# Tuning a nanobody against a Mimasvirus tail fiber assembly protein

The target is the tail fiber assembly protein of Mimasvirus: MFKRYEKVGGYTNVQYWKDENGTDWYDYADNASLDNMKVLVDVNNIVVGFHKDATTLVPNEATLYEVPFDEIPKDLQLVKYSYDGEKFYLTEFKEKSESIDDIKNQLFMLMLKSKLSAEEKKTFEELKVRLEEKLSK

The starting nanobody, numbered sequentially like the target: EVQLQESGGGLVQAGGSLRLSCAASGSISSIHRMGWYRQAPGKQREVVAVIYSDGYTKYVDSVKGRFTISRDNAKNTVYLQMNSLKPEDTAVYYCNVKLGRYIYEPEWGKGTLVTVSS

The predicted pose of the binder on its target:
């Protein structure tokens, strides 16, 4: 799981991420192959990012998997799918498994990007509606 | 501010070749990575090839051995030599640049159309 850390000698306006093994995200992303899908999952195994080019992804509180393209669902979409490291499955939303904080984190990761794809824009709007529904209850 | 200008697109028969160029201009001290993406009709924009300032390159499998990315650091220009073109290579080709390694969003060109006829 990649988590934010304070890098010795790092730039003050940069968010730095490393995993449990000390792998720096930016070093990983620049050296990663383009021949698989990078899939980021949160603590609930919900897919919160995917791309062939890892340098486009924000790995905050997320576990990285490199997944062969033939294992990727054709309709892969943020939040719709979960991934356990072996297979994708449709995300099961239970009242206790989706908190306001989970929705805010997913929105935050999308908001770090200056531009969103069409799928990301759709996901962003769906998350906003869901957050508003939870806050009204 | 950085501005990107692509050139070299056009219509070509299958098996033919094209060379794309993209020049970056503006306030530029260095460019960490330059690359080419493409978007075919009805598909998402996808990465084709990237090149780093040290000459390290990455390609997607579908173009490996046919396409060669190169850069001229003195001109802040990236090239894509496209050989053995196939109809499946038909797309709008976009260049992009990442000025630094810690930037998630690259600067994008406006694109150049490549059409490969059978």
């Amino acid at each position: 799981m990649f988590k934010r850390y304070e890098k010795v000698g790092g730039y003050t306006n940069v968010q730095y991420w490393k995993d449990e093994n000390g792998t720096d995200w930016y070093d990983y992303a620049d050296n990663a192959s383009l021949d698989n899908m990078k899939v980021l999952v949160d603590v609930n195994n919900i897919v919160v990012g995917f791309h062939k080019d890892a340098t486009t992804l924000v790995p905050n509180e997320a576990t990285l998997y490199e997944v062969p393209f033939d294992e990727i669902p054709k309709d892969l979409q943020l939040v719709k799918y979960s991934y356990d490291g072996e297979k994708f499955y449709l995300t099961e939303f239970k009242e206790k498994s989706e908190s306001i904080d989970d929705i805010k984190n997913q929105l935050f990761m999308l908001m770090l990007k200056s531009k969103l794809s069409a799928e990301e824009k759709k996901t962003f709007e769906e998350l906003k509606v869901r957050l508003e529904e939870k806050l009204s209850k | 501010e950085v501005q990107l200008q692509e050139s070299g697109g056009g219509l070509v028969q299958a098996g033919g070749s094209l060379r794309l160029s993209c020049a970056a201009s503006g306030s530029i001290s260095s460019i960490h990575r330059m690359g080419w993406y493409r978007q075919a009709p009805g598909k998402q924009r996808e990465v084709v090839a990237v090149i780093y300032s040290d000459g390290y390159t990455k390609y997607v499998d579908s173009v490996k051995g046919r396409f060669t990315i190169s850069r001229d650091n003195a001109k802040n220009t990236v090239y894509l030599q496209m050989n053995s073109l196939k109809p499946e290579d038909t797309a709008v080709y976009y260049c992009n640049v990442k000025l630094g390694r810690y930037i998630y969003e690259p600067e994008w060109g406006k694109g150049t159309l490549v059409t490969v006829s059978s």

None of these binders has been made or tested, so every structure and binding effect is a prediction.

## The CDR2 edge and the CDR3 loop

The first candidate changes the binder's Tyr56 to Thr, Lys58 to Trp and Ile103 to Gln, and its predicted hold on the target loosens sharply. The model cannot place it reliably. Tyr56 and Ile103 only graze the target, while Lys58 hydrogen-bonds to the backbone of target Asp30 and Ala32 and rests against Leu34. Losing that lysine is a plausible cause, though the mutations are not separated. The starting design remains the current lead.

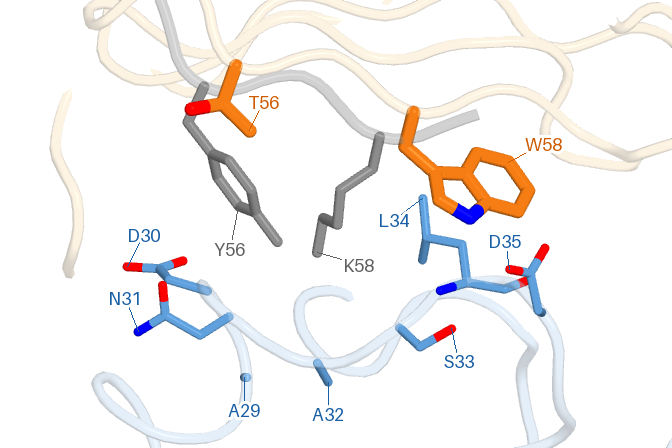
Lys58 to Trp and Tyr56 to Thr near target Asp30, Ala32 and Leu34, with old side chains gray, new ones orange and target residues blue. Dashes in these pictures mark polar contacts in a single prediction; the discussion ignores those that don't recur across predictions.

With Tyr104 to Phe in CDR3, the binder is expected to bind more tightly. The tyrosine hydrogen-bonds to target Trp17 and Tyr26. Phenylalanine gives up those bonds, keeps the contacts with Tyr26, Leu57 and Val58, and also settles against Trp17 and Thr56. This largely nonpolar patch seems to suit a plain ring. The candidate becomes the current lead.

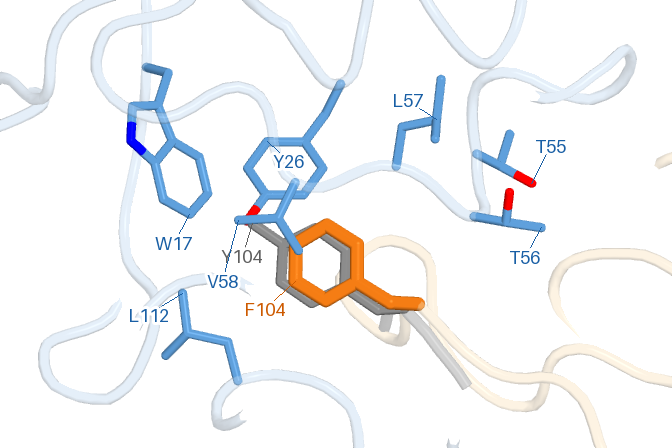
Tyr104 to Phe among target Trp17, Tyr26, Leu57 and Val58.

Changing the binder's Thr57 to Ala, Arg101 to Lys and Pro106 to Phe improves predicted binding again. Position 57 has no lasting contact either way, and Lys101 preserves arginine's salt bridges to target Asp27 and Asp30. Phe106 reaches target Thr55, Thr56 and Phe108, where proline had no stable partner. That added surface may help, although no mutation can be credited alone. All three carry forward.

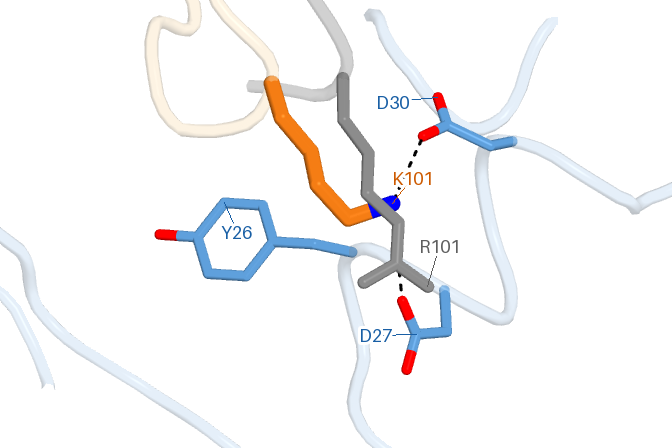
Arg101 to Lys beside target Tyr26, Asp27 and Asp30.

Here's the takeaway for Tyr102 to Asp in CDR3: predicted binding deteriorates badly. The tyrosine nestles among target Tyr11, Val14, Tyr16 and Tyr26, whereas aspartate reaches only Val14. Neighboring Lys101 also loses its salt bridge to target Asp30. A short, charged side chain is probably a poor filling for this aromatic cluster, and the current lead stays.

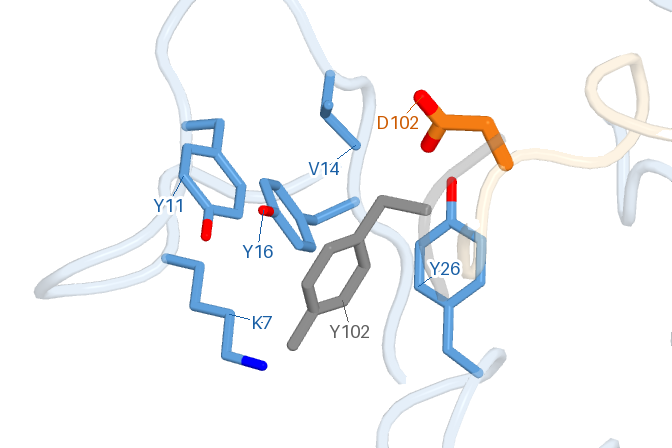
Tyr102 to Asp among target Tyr11, Val14, Tyr16 and Tyr26.

## Around the target's Asp30 and Asp53

Tyr52 to Trp in CDR2 leaves a much weaker predicted binder. Tryptophan still touches and hydrogen-bonds to target Asp30, but drops tyrosine's bond to that residue's backbone. Elsewhere, some contacts form while the binder's Tyr37 and Val47 lose target Asp53 and its Phe104 loses Trp17. The larger ring may disturb how the binder sits, though the contacts do not fully explain so large a drop.

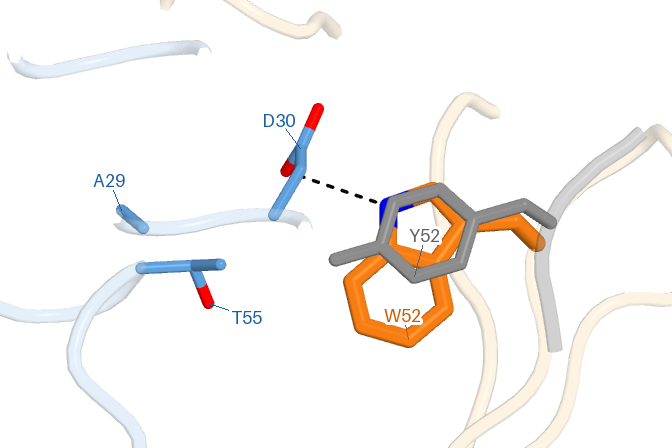
Tyr52 to Trp near target Ala29, Asp30 and Thr55.

Here's what Arg33 to Gln, Tyr52 to Leu and Ser53 to Ile do to this binder: they lower predicted affinity steeply. The nanobody shifts position, and none of the three new residues keeps a lasting contact. Ser53 had none to lose, but Tyr52 held target Asp30, and Arg33 in CDR1 made a salt bridge to Asp53 and a hydrogen bond to Thr55. Uncharged glutamine cannot replace that bridge, which may contribute.

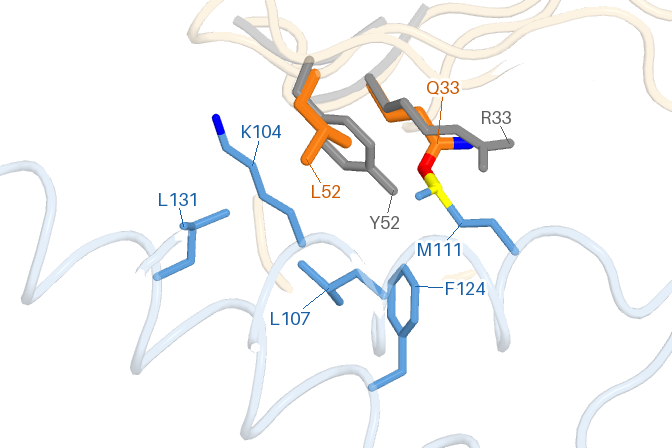
Tyr52 to Leu and Arg33 to Gln, with the old binder laid onto the new pose and target Lys104, Leu107, Met111, Phe124 and Leu131 drawn.

With the binder's Arg33 to Ala, Lys58 to Arg and Phe106 to Ile, the modelled grip slackens greatly, and no dependable binding position emerges. Three attachments are disturbed together: the bridge to target Asp53, the backbone bonds around Asp30, and the ring against Phe108. Alanine certainly cannot form the bridge, but the blame cannot be divided.

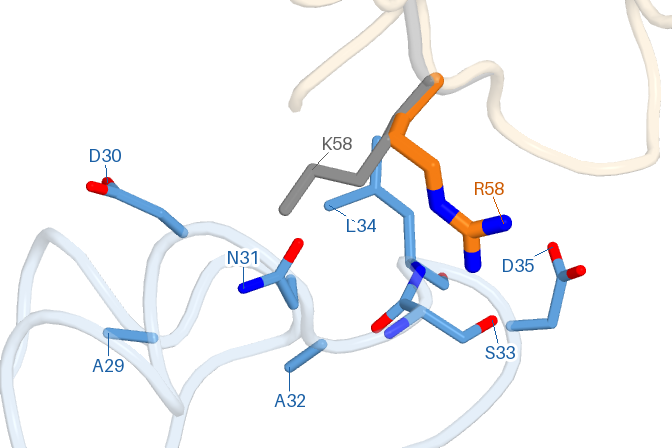
Lys58 to Arg, laid onto the earlier design's pose, near target Ala29, Asp30, Ala32 and Leu34.

With Tyr52 to Phe, Phe104 to Val and Phe106 to Tyr, the binder is expected to bind less tightly. Phe52 touches target Asp30 without hydrogen-bonding to it. Val104 keeps only Val58, losing Trp17, Tyr26 and Leu57. Tyr106 trades its snug fit against target Thr55, Thr56 and Phe108 for a hydrogen bond to Thr55. Reduced nonpolar contact in CDR3 is a reasonable explanation, and the current lead is kept.

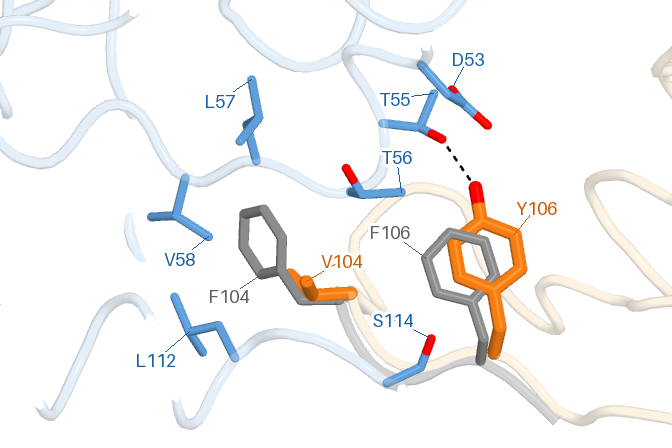
Phe104 to Val and Phe106 to Tyr near target Thr55, Thr56, Leu57 and Val58.

Changing only the binder's Arg33 to Val greatly reduces predicted binding, and the complex becomes too uncertain to read. Short, nonpolar valine can supply neither the salt bridge to target Asp53 nor the side-chain hydrogen bond to Thr55. Since nothing else is mutated, this points to position 33 as an anchor.

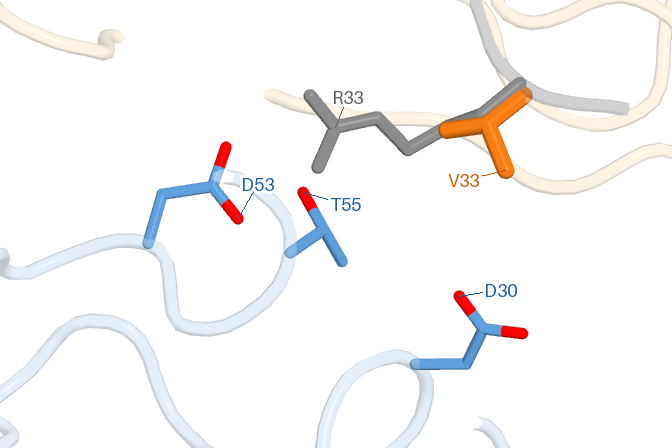
Arg33 to Val, laid onto the earlier design's pose, near target Asp30, Asp53 and Thr55.

For the binder's Tyr52 to Leu alone, the takeaway is that predicted binding holds about steady. Leucine still leans on target Asp30 but makes no hydrogen bonds. The framework loses links to target Lys52 and Asp53, while small contacts appear at Asn31, Ala32 and Lys104. Tyrosine's hydrogen bonds look dispensable, which suggests that tryptophan's problem is bulk. The current lead keeps Tyr52.

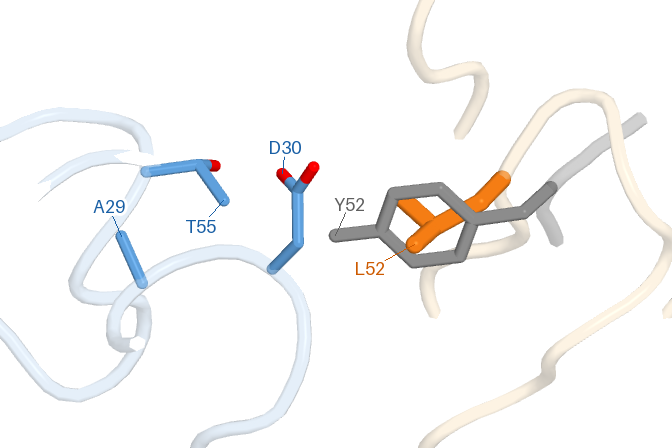
Tyr52 to Leu near target Ala29, Asp30 and Thr55.

## The rim and the center of the interface

Tyr56 to Lys, Leu99 to Glu and Ile103 to Ser leave a binder predicted to be about equally good. Lys56 hydrogen-bonds to target Asn31, which tyrosine only brushed, while the binder's Asp61 loses a backbone bond to target Asp35. Positions 99 and 103 have no lasting contacts before or after, which may be why they tolerate polar residues. None of these is retained.

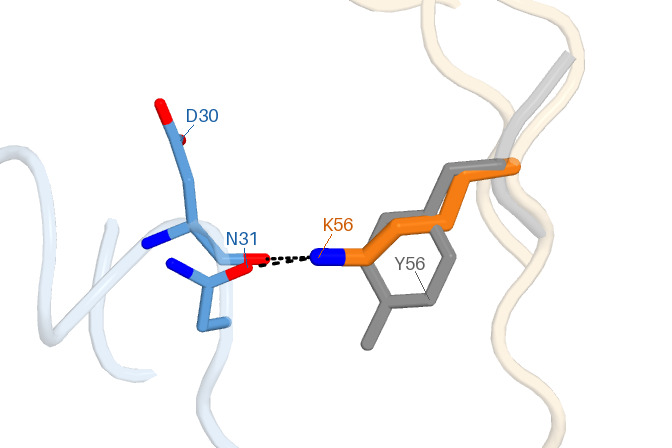
Tyr56 to Lys beside target Asp30 and Asn31.

Here's what Arg33 to Tyr does to this binder: it lowers predicted affinity drastically, leaving no trustworthy placement. Tyrosine is large and can hydrogen-bond, but has no positive charge to pair with target Asp53. Taken with the valine result, this suggests that size and polarity cannot substitute for the salt bridge.

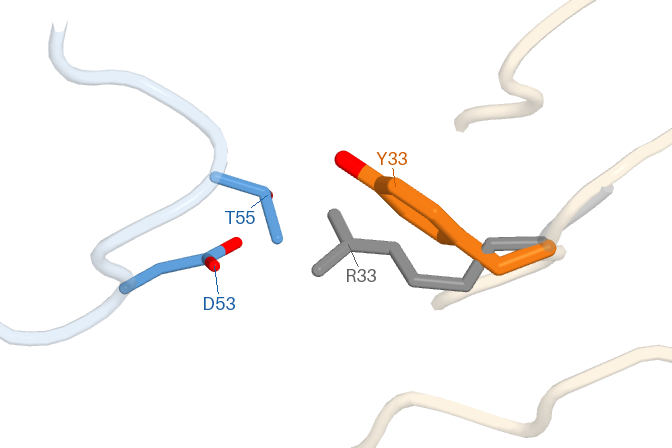
Arg33 to Tyr, laid onto the earlier design's pose, near target Asp53 and Thr55.

With the binder's His32 to Val, Tyr102 to Trp and Phe104 to Met, the computed hold loosens dramatically and the docking is unresolved. Valine cannot reproduce histidine's hydrogen bond to target Asp30. Tryptophan may crowd the cluster around target Tyr16, and methionine removes the ring beside Val58. Any of these could be responsible.

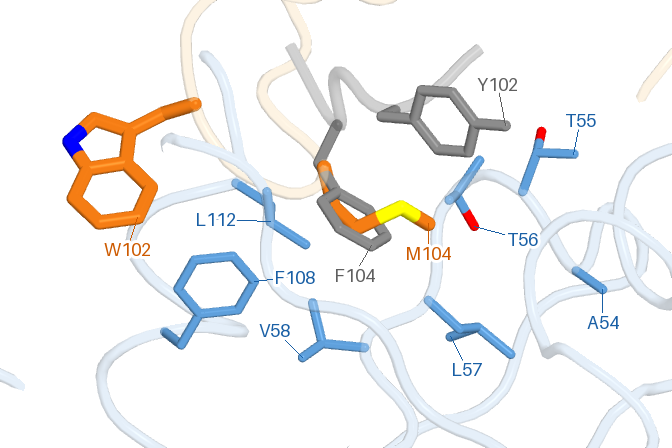
Phe104 to Met and Tyr102 to Trp, with target Thr55, Thr56, Leu57, Val58 and Phe108 drawn.

With Tyr56 to Arg, Tyr102 to Pro and Phe104 to His, the binder is expected to bind far less tightly. Again, the model finds no convincing arrangement. Proline removes the ring that sits among the target's tyrosines and constrains the loop, while histidine brings polarity to the patch around target Leu57. Those seem likelier causes than the peripheral position 56, but none is isolated.

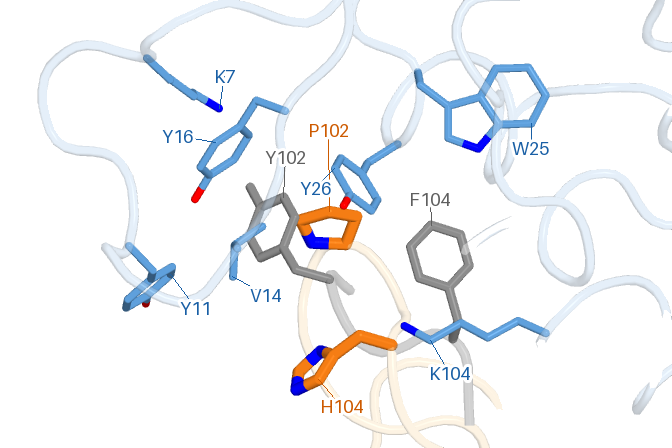
Phe104 to His and Tyr102 to Pro, laid onto the earlier design's pose, near target Tyr11, Val14, Tyr16 and Tyr26.

The binder's Tyr59 to Ser does essentially nothing to predicted binding. Both residues merely skim target Leu34 and Asp35, so the ring probably contributes little. Neighboring Lys58 loses a backbone bond to target Ala29 at no evident cost. The current lead is unchanged.

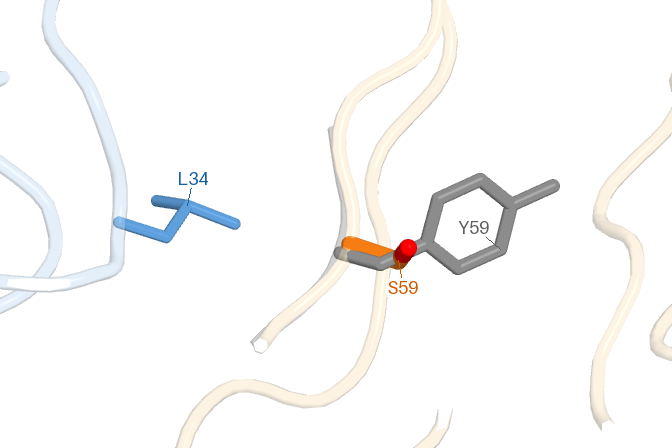
Tyr59 to Ser beside target Leu34.

## The acidic patches and the tyrosine cluster

Here's the takeaway for the binder's Arg33 to Lys, Tyr52 to Leu and Tyr56 to Arg: predicted binding improves. Lys33 preserves both the salt bridge to target Asp53 and the hydrogen bond to Thr55. Leu52 rests against Asp30 without tyrosine's hydrogen bonds, and Arg56 gains one to Asn31. The framework trades links with target Lys52 and Asp53 for contacts with His51 and Ser114. Leu52 was neutral alone, so the gain presumably involves the other mutations or the combination. All three enter the current lead.

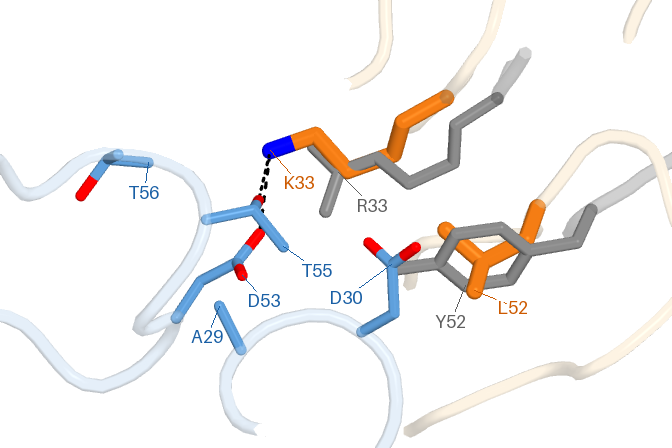
Arg33 to Lys and Tyr52 to Leu near target Asp30, Asp53 and Thr55.

Lys101 to Arg, restoring the original CDR3 residue, leaves a binder of about the same predicted strength. Both side chains lie against target Tyr26 and form salt bridges with Asp27 and Asp30. The binder's Phe104 picks up target Thr56 and Leu57 without a clear benefit. Either positive residue appears to serve, and Lys101 stays.

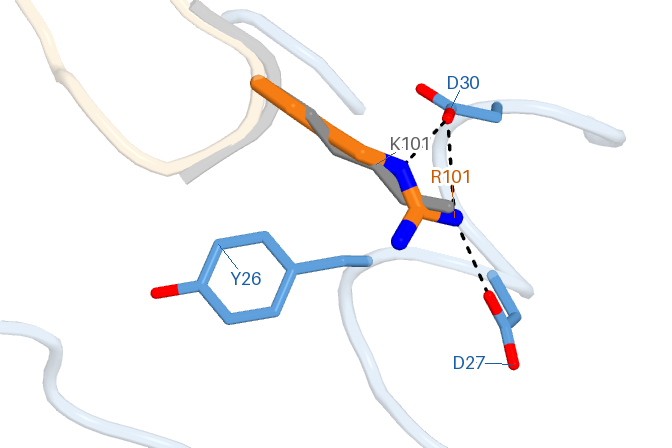
Lys101 to Arg beside target Tyr26, Asp27 and Asp30.

Here's what Tyr102 to Phe does to this binder: it keeps predicted affinity roughly unchanged. Phenylalanine meets the same target residues, Tyr11, Val14, Tyr16 and Tyr26. In light of the aspartate result, the ring seems to matter much more than its hydroxyl. The current lead retains Tyr102.

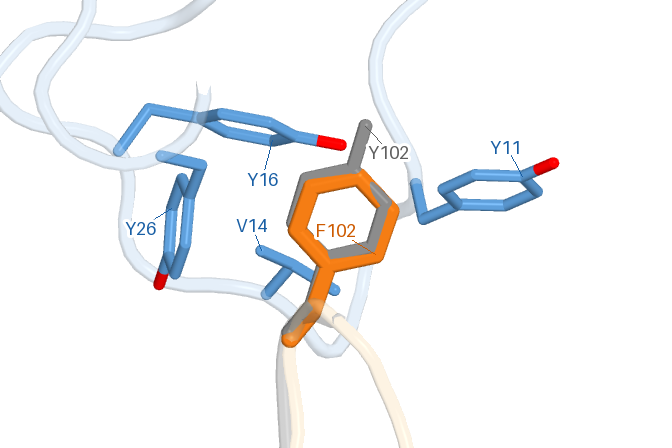
Tyr102 to Phe among target Tyr11, Val14, Tyr16 and Tyr26.

## What this target wants

The best design carries Lys33, Leu52, Arg56, Ala57, Lys101, Phe104 and Phe106. It is predicted to bind far better than the starting nanobody, with a confidently modelled interface.

Its sequence is: EVQLQESGGGLVQAGGSLRLSCAASGSISSIHKMGWYRQAPGKQREVVAVILSDGRAKYVDSVKGRFTISRDNAKNTVYLQMNSLKPEDTAVYYCNVKLGKYIFEFEWGKGTLVTVSS

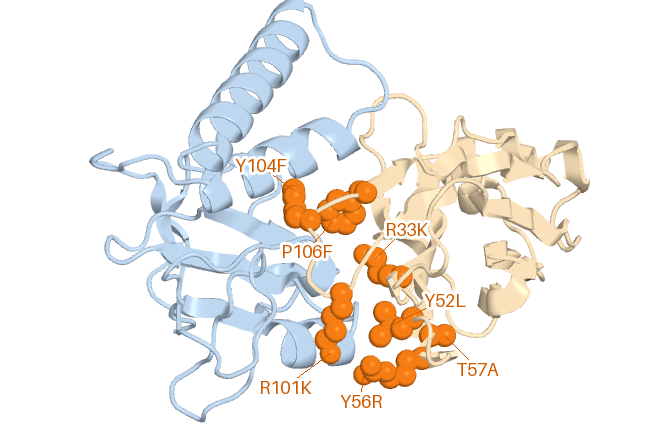
The final complex, with the target pale blue, the binder pale orange and side chains that differ from the start as orange spheres.

The predictions favor positive charges facing the target's aspartates. Binder position 33 needs Lys or Arg for target Asp53, and either works at 101 against Asp27 and Asp30. The binder's His32 and Lys58 hydrogen-bond around target Asp30 and are worth keeping, though they were only replaced alongside other mutations.

They also favor aromatic rings in CDR3: Tyr or Phe at 102 for the target's tyrosine cluster, Phe at 104 near target Val58, and probably Phe at 106 against target Thr56 and Phe108. In CDR2, position 52 accepts Leu or Tyr, and Lys or Arg at 56 can reach target Asn31. Binder positions 59, 99 and 103 appear more forgiving.

The changes to avoid, by these predictions, are an uncharged residue at binder position 33, tryptophan at 52 and aspartate at 102. Replacing the ring at 104 with Val, Met or His also looks risky, although each was tried only in combination.